# Reading the interface between a minibinder and a DUF2290 protein

The target, a DUF2290 domain-containing protein from Alphaproteobacteria: MVSNGGISIKEYADLLETGACSAVFIDGSILNVEATFQDGNLESHRYFFIPSPFDENTMLSRPSHITLADWVKDSVELEGVEIFRSVGTFRSDCVRLSASNLEDPHPVSHMTFGSSDCRVPVKGPLSIAYFFHFVFDNFYRHYRRFWLNYSSHLSSGETEVTITGPERLQHHVHWDEP

The starting minibinder, 67 residues long: EETFEFFGYKFELREDDDSEEVYAYDKDKDEWKLAFRLNNGFGEDLDEENMEELRKLLLIFFIVLYQ

The site has two parts. Along a target strand, Ser22, Val24 and neighboring Ile26 form backbone hydrogen bonds with Asn39, Arg37 and Ala35 of the binder's fourth strand. Beside this pairing, the binder's helix lays Leu54, Leu57, Leu58, Ile60, Phe61 and Val64 on a largely aromatic target surface that includes Phe25, Phe132, Phe136, Trp147 and Tyr150.

Every structure and outcome here reflects a computed picture of the interface, not a laboratory measurement. Each trial makes one or more swaps in the parent, the best binder so far, and is judged against it.

## The helix and the loop leading into it

Trial 1 makes Phe42Lys/Asn50Phe. Binder Phe42, in the loop, rests on target Ala20, Cys21 and Ser22, while Asn50, in the helix, touches target Phe37. The pair outperforms the parent in silico, and both swaps are kept. Lys42 finds no lasting partner, but Phe50 reaches target Val33, Ala35, Phe37 and Ile128. Covering that hydrophobic patch is the likely benefit, though this trial cannot separate the swaps.

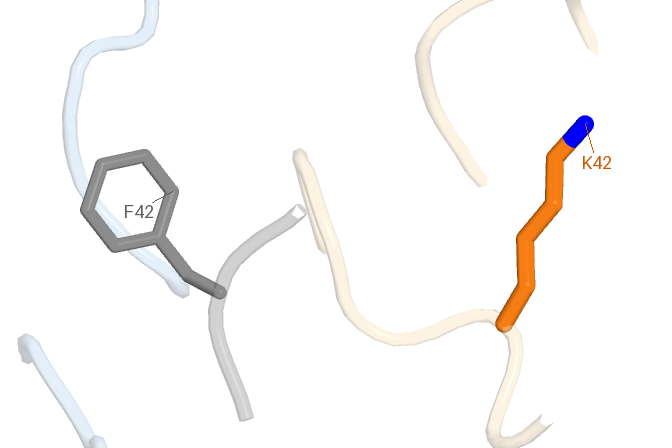
Phe42Lys, with the old binder laid onto the new pose, the old side chain gray and the new one orange; target residues, blue in close-ups, are too distant to appear. Throughout, dashed lines are the polar contacts of just the one model drawn; the text follows the consensus of the predictions, so the two can differ.

Trial 2, Ile60Val/Val64Leu, moves along the helix. Both original residues touch target Trp147; Ile60 also meets target Tyr150, and Val64 meets target Phe136, Tyr143 and Phe146. The calculation disfavors the pair, so the parent stands. Val60 keeps the same partners, while Leu64 trades target Tyr143 for Tyr150. Since both remain hydrophobic, size and shape probably matter at one position or both.

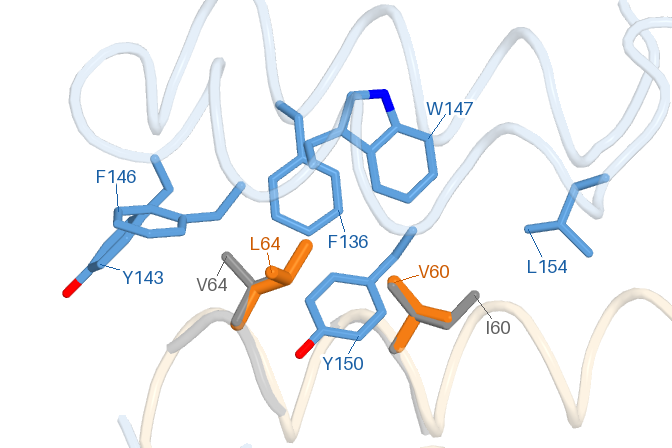
Ile60Val/Val64Leu beside target Phe136, Tyr143, Phe146, Trp147, Tyr150 and Leu154.

In trial 3, Asn40Pro replaces a loop residue with no stable contact to the target. The result is level with the parent, and the swap is dropped. Pro40 is equally unengaged, which may explain the tolerance, although binder Glu53 gains a hydrogen bond to target Ser155.

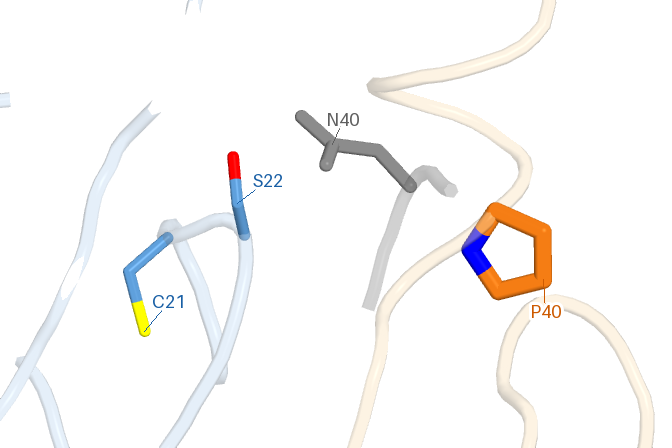
Asn40Pro near target Cys21 and Ser22.

Trial 4 tries Leu65Lys at the helix's end, where leucine lies against target Tyr140 and Tyr143. The calculation has no clear preference, and leucine stays. Lysine touches the same rings, plausibly through its hydrocarbon stem. Binder Tyr66 gains a hydrogen bond to target Asp27, while binder Leu58 loses target Phe132.

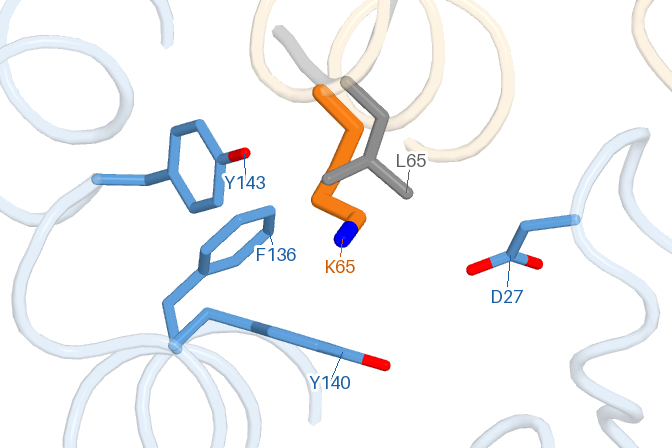
Leu65Lys with target Asp27, Phe136, Tyr140 and Tyr143.

## The paired strand and the aromatic surface

Trial 5, Phe36Ile, alters a fourth-strand residue that only grazes target Val24 in the parent. This variant underperforms in silico and is set aside. Isoleucine grazes the same residue, so the contacts do not explain the decline.

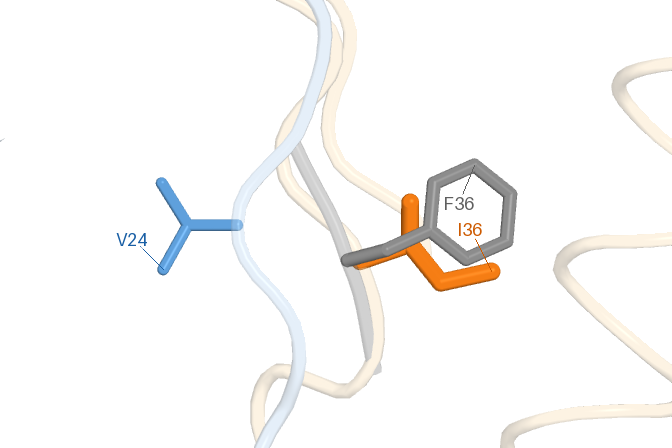
Phe36Ile next to target Val24.

Trial 6 uses Ile63Val to shorten a helix residue leaning on target Tyr150. The designs come out about even, and the parent is retained. Valine still reaches that ring, suggesting that the extra carbon adds little.

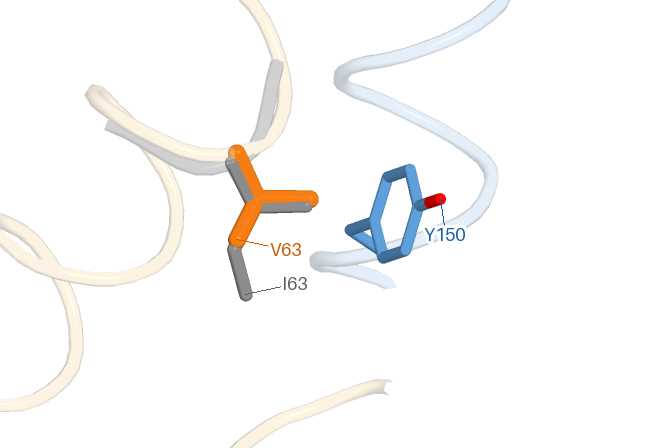
Ile63Val beside target Tyr150.

Trial 7 combines Leu34Trp/Asp47Pro. Leu34, on the fourth strand, brushes target Ile26, and Asp47, in the loop, touches target Phe37. The calculation favors this design, which becomes the parent. Trp34 spreads over target Val24, Phe25, Ile26 and Leu68, while Pro47 keeps the contact with Phe37. The broad indole may bury more nonpolar surface, and proline may steady the loop, but neither is tested alone.

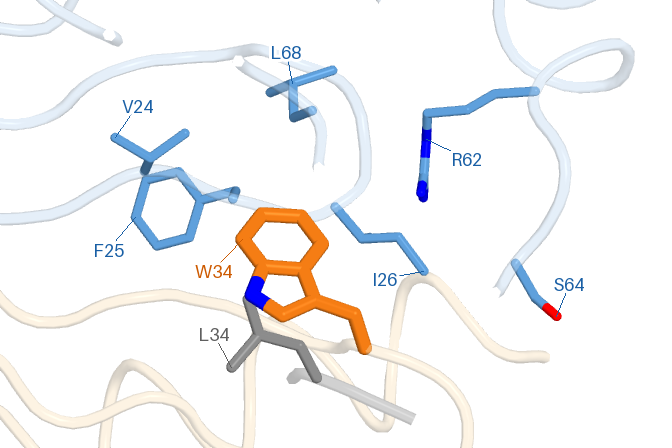
Leu34Trp among target Val24, Phe25, Ile26, Arg62, Ser64 and Leu68.

Next door on the strand, trial 8 makes Lys33Arg, where lysine touches target Ser64. Little changes in silico, so lysine remains. Arginine adds contact with target Ile26 but sits near the like charge of target Arg62, and the effects may cancel.

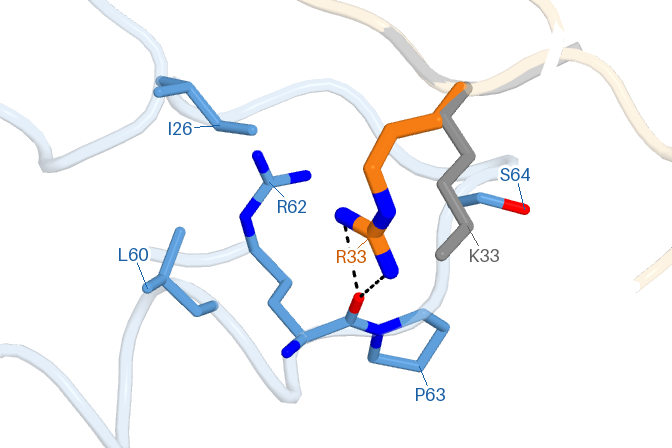
Lys33Arg with target Ile26, Leu60, Arg62, Pro63 and Ser64.

Trial 9, Phe61Tyr, adds a hydroxyl to a helix residue nestled among target Phe25, Phe132, Phe136 and Tyr140. It roughly ties with the parent and is not adopted. Tyrosine keeps those neighbors and hydrogen-bonds to target Asp27 and Tyr140. Burying a hydroxyl costs it its interactions with water, which the new bonds may merely repay.

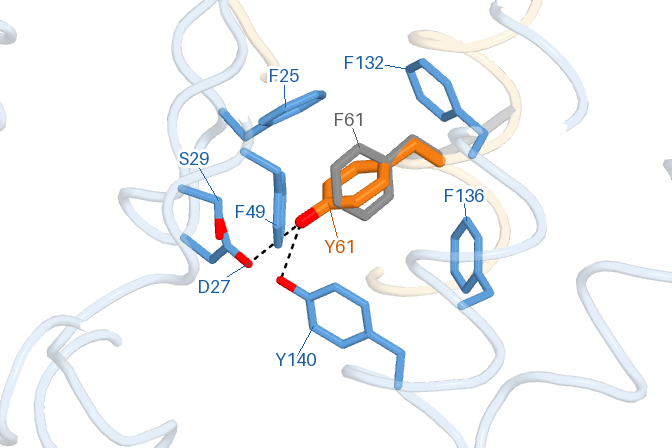
Phe61Tyr amid target residues including Phe25, Asp27, Phe132, Phe136 and Tyr140.

Trial 10 applies the same chemistry with Phe7Tyr, in an early binder loop that touches target Tyr150 and His153. Neither version is clearly favored, and Phe7 stays. Tyrosine preserves the packing and adds a hydrogen bond to His153, perhaps one that water supplies equally well.

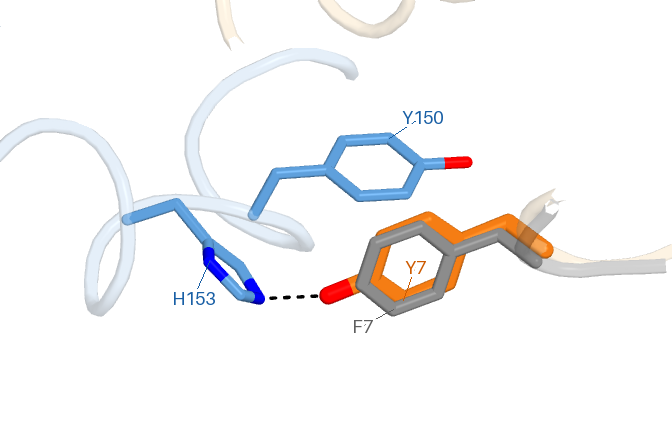
Phe7Tyr beside target Tyr150 and His153.

Trial 11 is Phe7Ile/Leu54Pro. In the parent, Phe7 meets target Tyr150 and His153, and Leu54, within the helix, meets target Phe132. The variant underperforms by a wide margin in silico and is discarded. Ile7 retains only Tyr150, Pro54 contacts target Ile128 in place of Phe132, and binder Phe50 loses target Val33. Proline lacks the backbone amide hydrogen that helices use, so distortion is a reasonable suspicion, though losing the ring at position 7 may contribute.

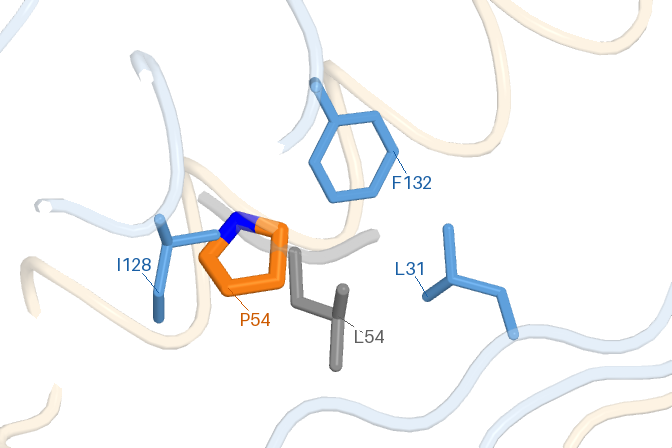
Leu54Pro with target Leu31, Ile128 and Phe132.

## Around target Ser22, the helix's start and the binder's outer surface

Trial 12 introduces Gly43Thr in the loop before the helix, where glycine has no persistent target partner. The swap is favored by the calculation and carried forward. Thr43 settles against target Ser22, and the backbone of binder Lys42 now hydrogen-bonds to that serine. This lone swap earns the credit, probably by seating the loop against the target.

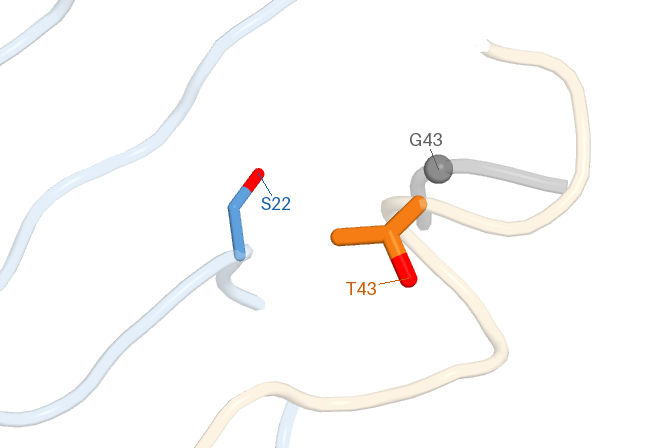
Gly43Thr next to target Ser22.

Trial 13, Glu5Asn, changes a first-strand residue that does not engage the target. The outcome is essentially unchanged, and the parent stands. Asparagine makes no regular contact either, the likely reason it matters so little.

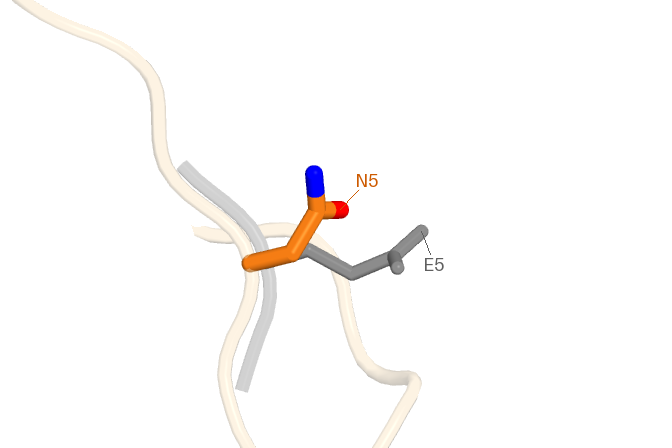
Glu5Asn, with no target residue near enough to draw.

Trial 14 pairs Asn39Tyr/Glu53Lys. Besides its strand pairing, Asn39 touches target Gly19 and hydrogen-bonds to the backbone of target Gly19 and Cys21. Glu53, in the helix, touches target Ile128 and hydrogen-bonds to target Ser155. The calculation finds a near tie, and neither swap is kept. Tyr39 preserves the pairing, lies against target Gly19, Cys21 and Val24, and bonds to the backbone of target Leu16. Lys53 keeps Ile128 but loses Ser155. New packing may offset the lost hydrogen bonds.

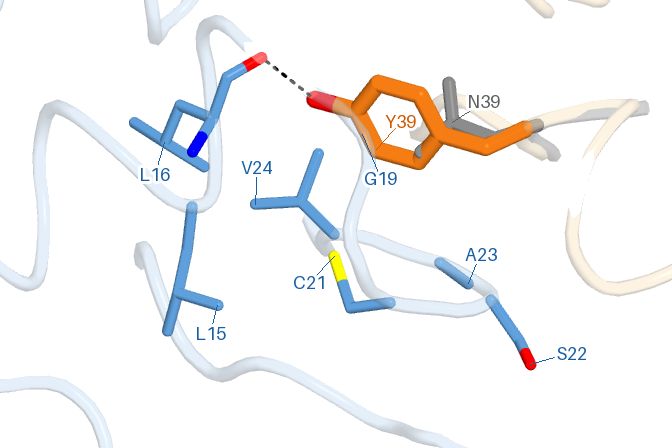
Asn39Tyr near target residues including Leu16, Gly19, Cys21, Ser22 and Val24.

Trial 15 makes Phe50Glu, at the helix position covering target Val33, Ala35, Phe37 and Ile128. The swap is disfavored by the calculation, so Phe50 remains. Glutamate holds on to Phe37 alone. The original asparagine had the same limited reach, which supports the inference that this patch prefers a large nonpolar side chain.

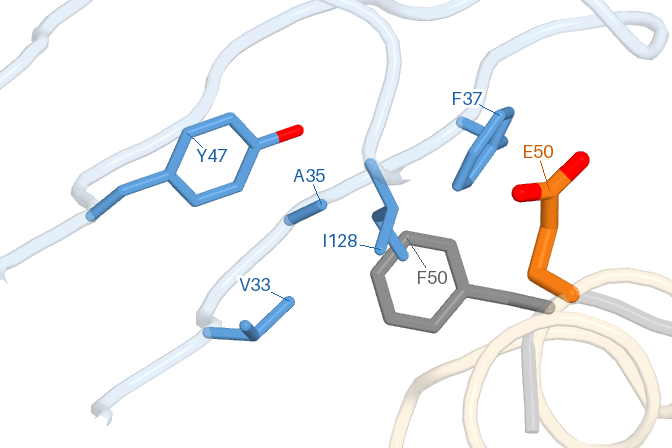
Phe50Glu with target Val33, Ala35, Phe37, Tyr47 and Ile128.

Trial 16 tests Asn39Tyr/Glu52Asp. Asn39 again starts out bonded to target Gly19, Cys21 and Ser22, while Glu52, in the helix, has no consistent target contact. The variant performs much like the parent in silico and is left behind. Tyr39 repeats its earlier contacts and also leans on target Leu16; Asp52 stays unengaged. In both tyrosine variants, binder Lys42 loses its bond to target Ser22, again suggesting an even trade.

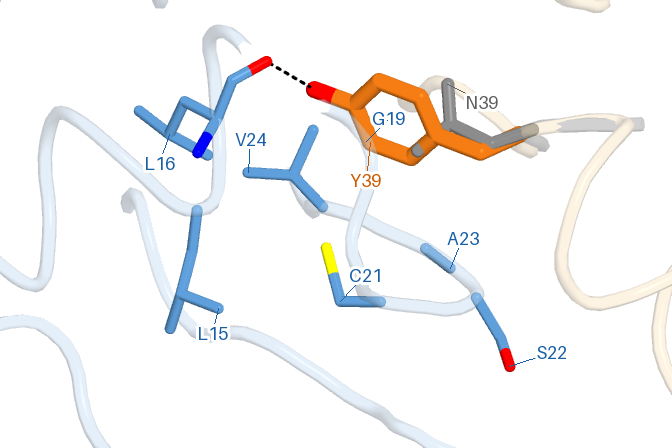
Asn39Tyr alongside target Leu15, Leu16, Gly19 and Cys21 through Val24.

Trial 17, Arg37Ile, replaces a strand residue whose backbone pairs with target Val24. The calculation rates the two about equally, and arginine stays. Isoleucine maintains the pairing and adds packing against Val24, so the backbone seems to do the main work here.

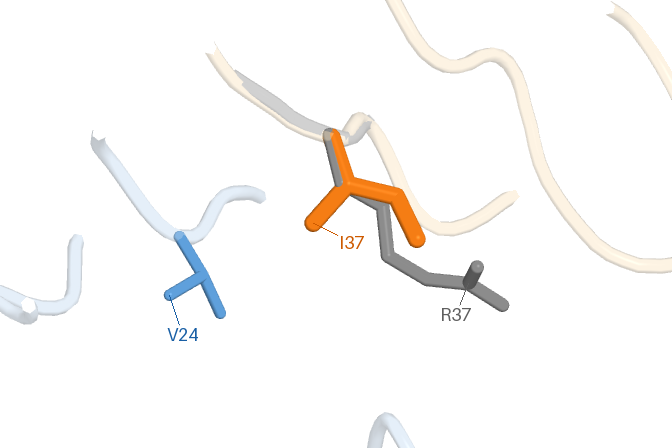
Arg37Ile opposite target Val24.

Trial 18 makes Asp18Leu/Glu21Asp, in a binder loop and the third strand, where neither residue holds a target contact. No clear difference emerges, and the parent is unchanged. The replacements also stay off the target, which probably explains their neutrality.

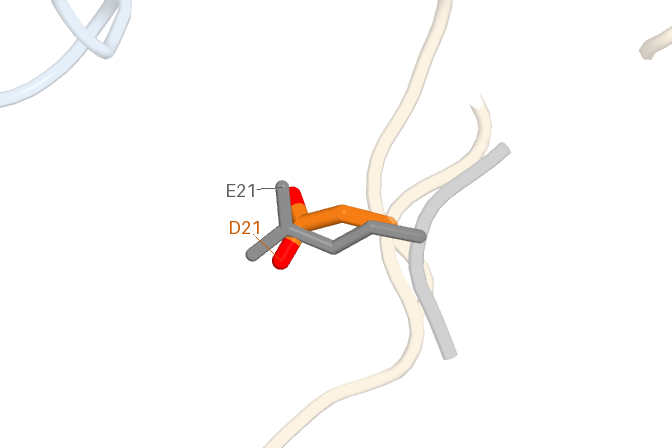
Glu21Asp, with no target residue within drawing distance.

## The whole interface

The best design is the one from trial 12, carrying Leu34Trp/Phe42Lys/Gly43Thr/Asp47Pro/Asn50Phe. It far outperforms the starting binder in silico, and its interface is predicted with confidence.

Its sequence: EETFEFFGYKFELREDDDSEEVYAYDKDKDEWKWAFRLNNGKTEDLPEEFMEELRKLLLIFFIVLYQ

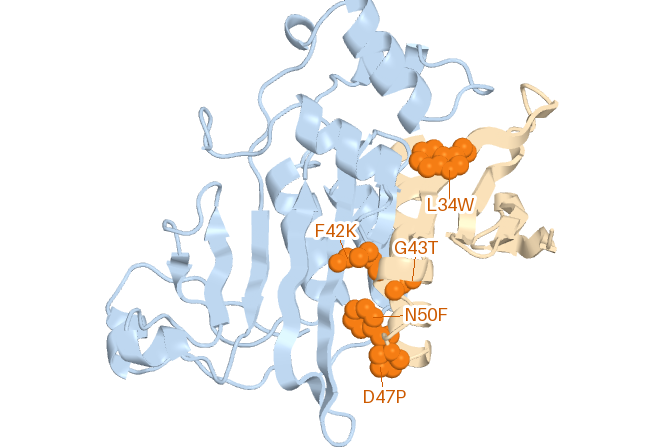
The final complex, with the target pale blue, the binder pale orange and side chains that differ from the start as orange spheres.

For this target, the predictions favor a paired strand beside a hydrophobic helix. Binder positions 35, 37 and 39 supply backbone hydrogen bonds, with some freedom of side chain at 37 and 39. Phenylalanine is preferred to isoleucine at 36, and threonine to glycine at 43, beside target Ser22. Binder Trp34 and Pro47 are favored as a pair.

On the binder's helix, the predictions favor a large nonpolar residue at 50. Leucines at 54, 57 and 58, Ile60, an aromatic ring at 61 and Val64 cover the target's aromatic surface in the best model. The changes to avoid are glutamate at 50, Ile60Val together with Val64Leu, and especially proline at 54 combined with loss of the ring at 7. Extra hydroxyls at 7 or 61, and the swaps tried away from the interface, bring no clear predicted gain.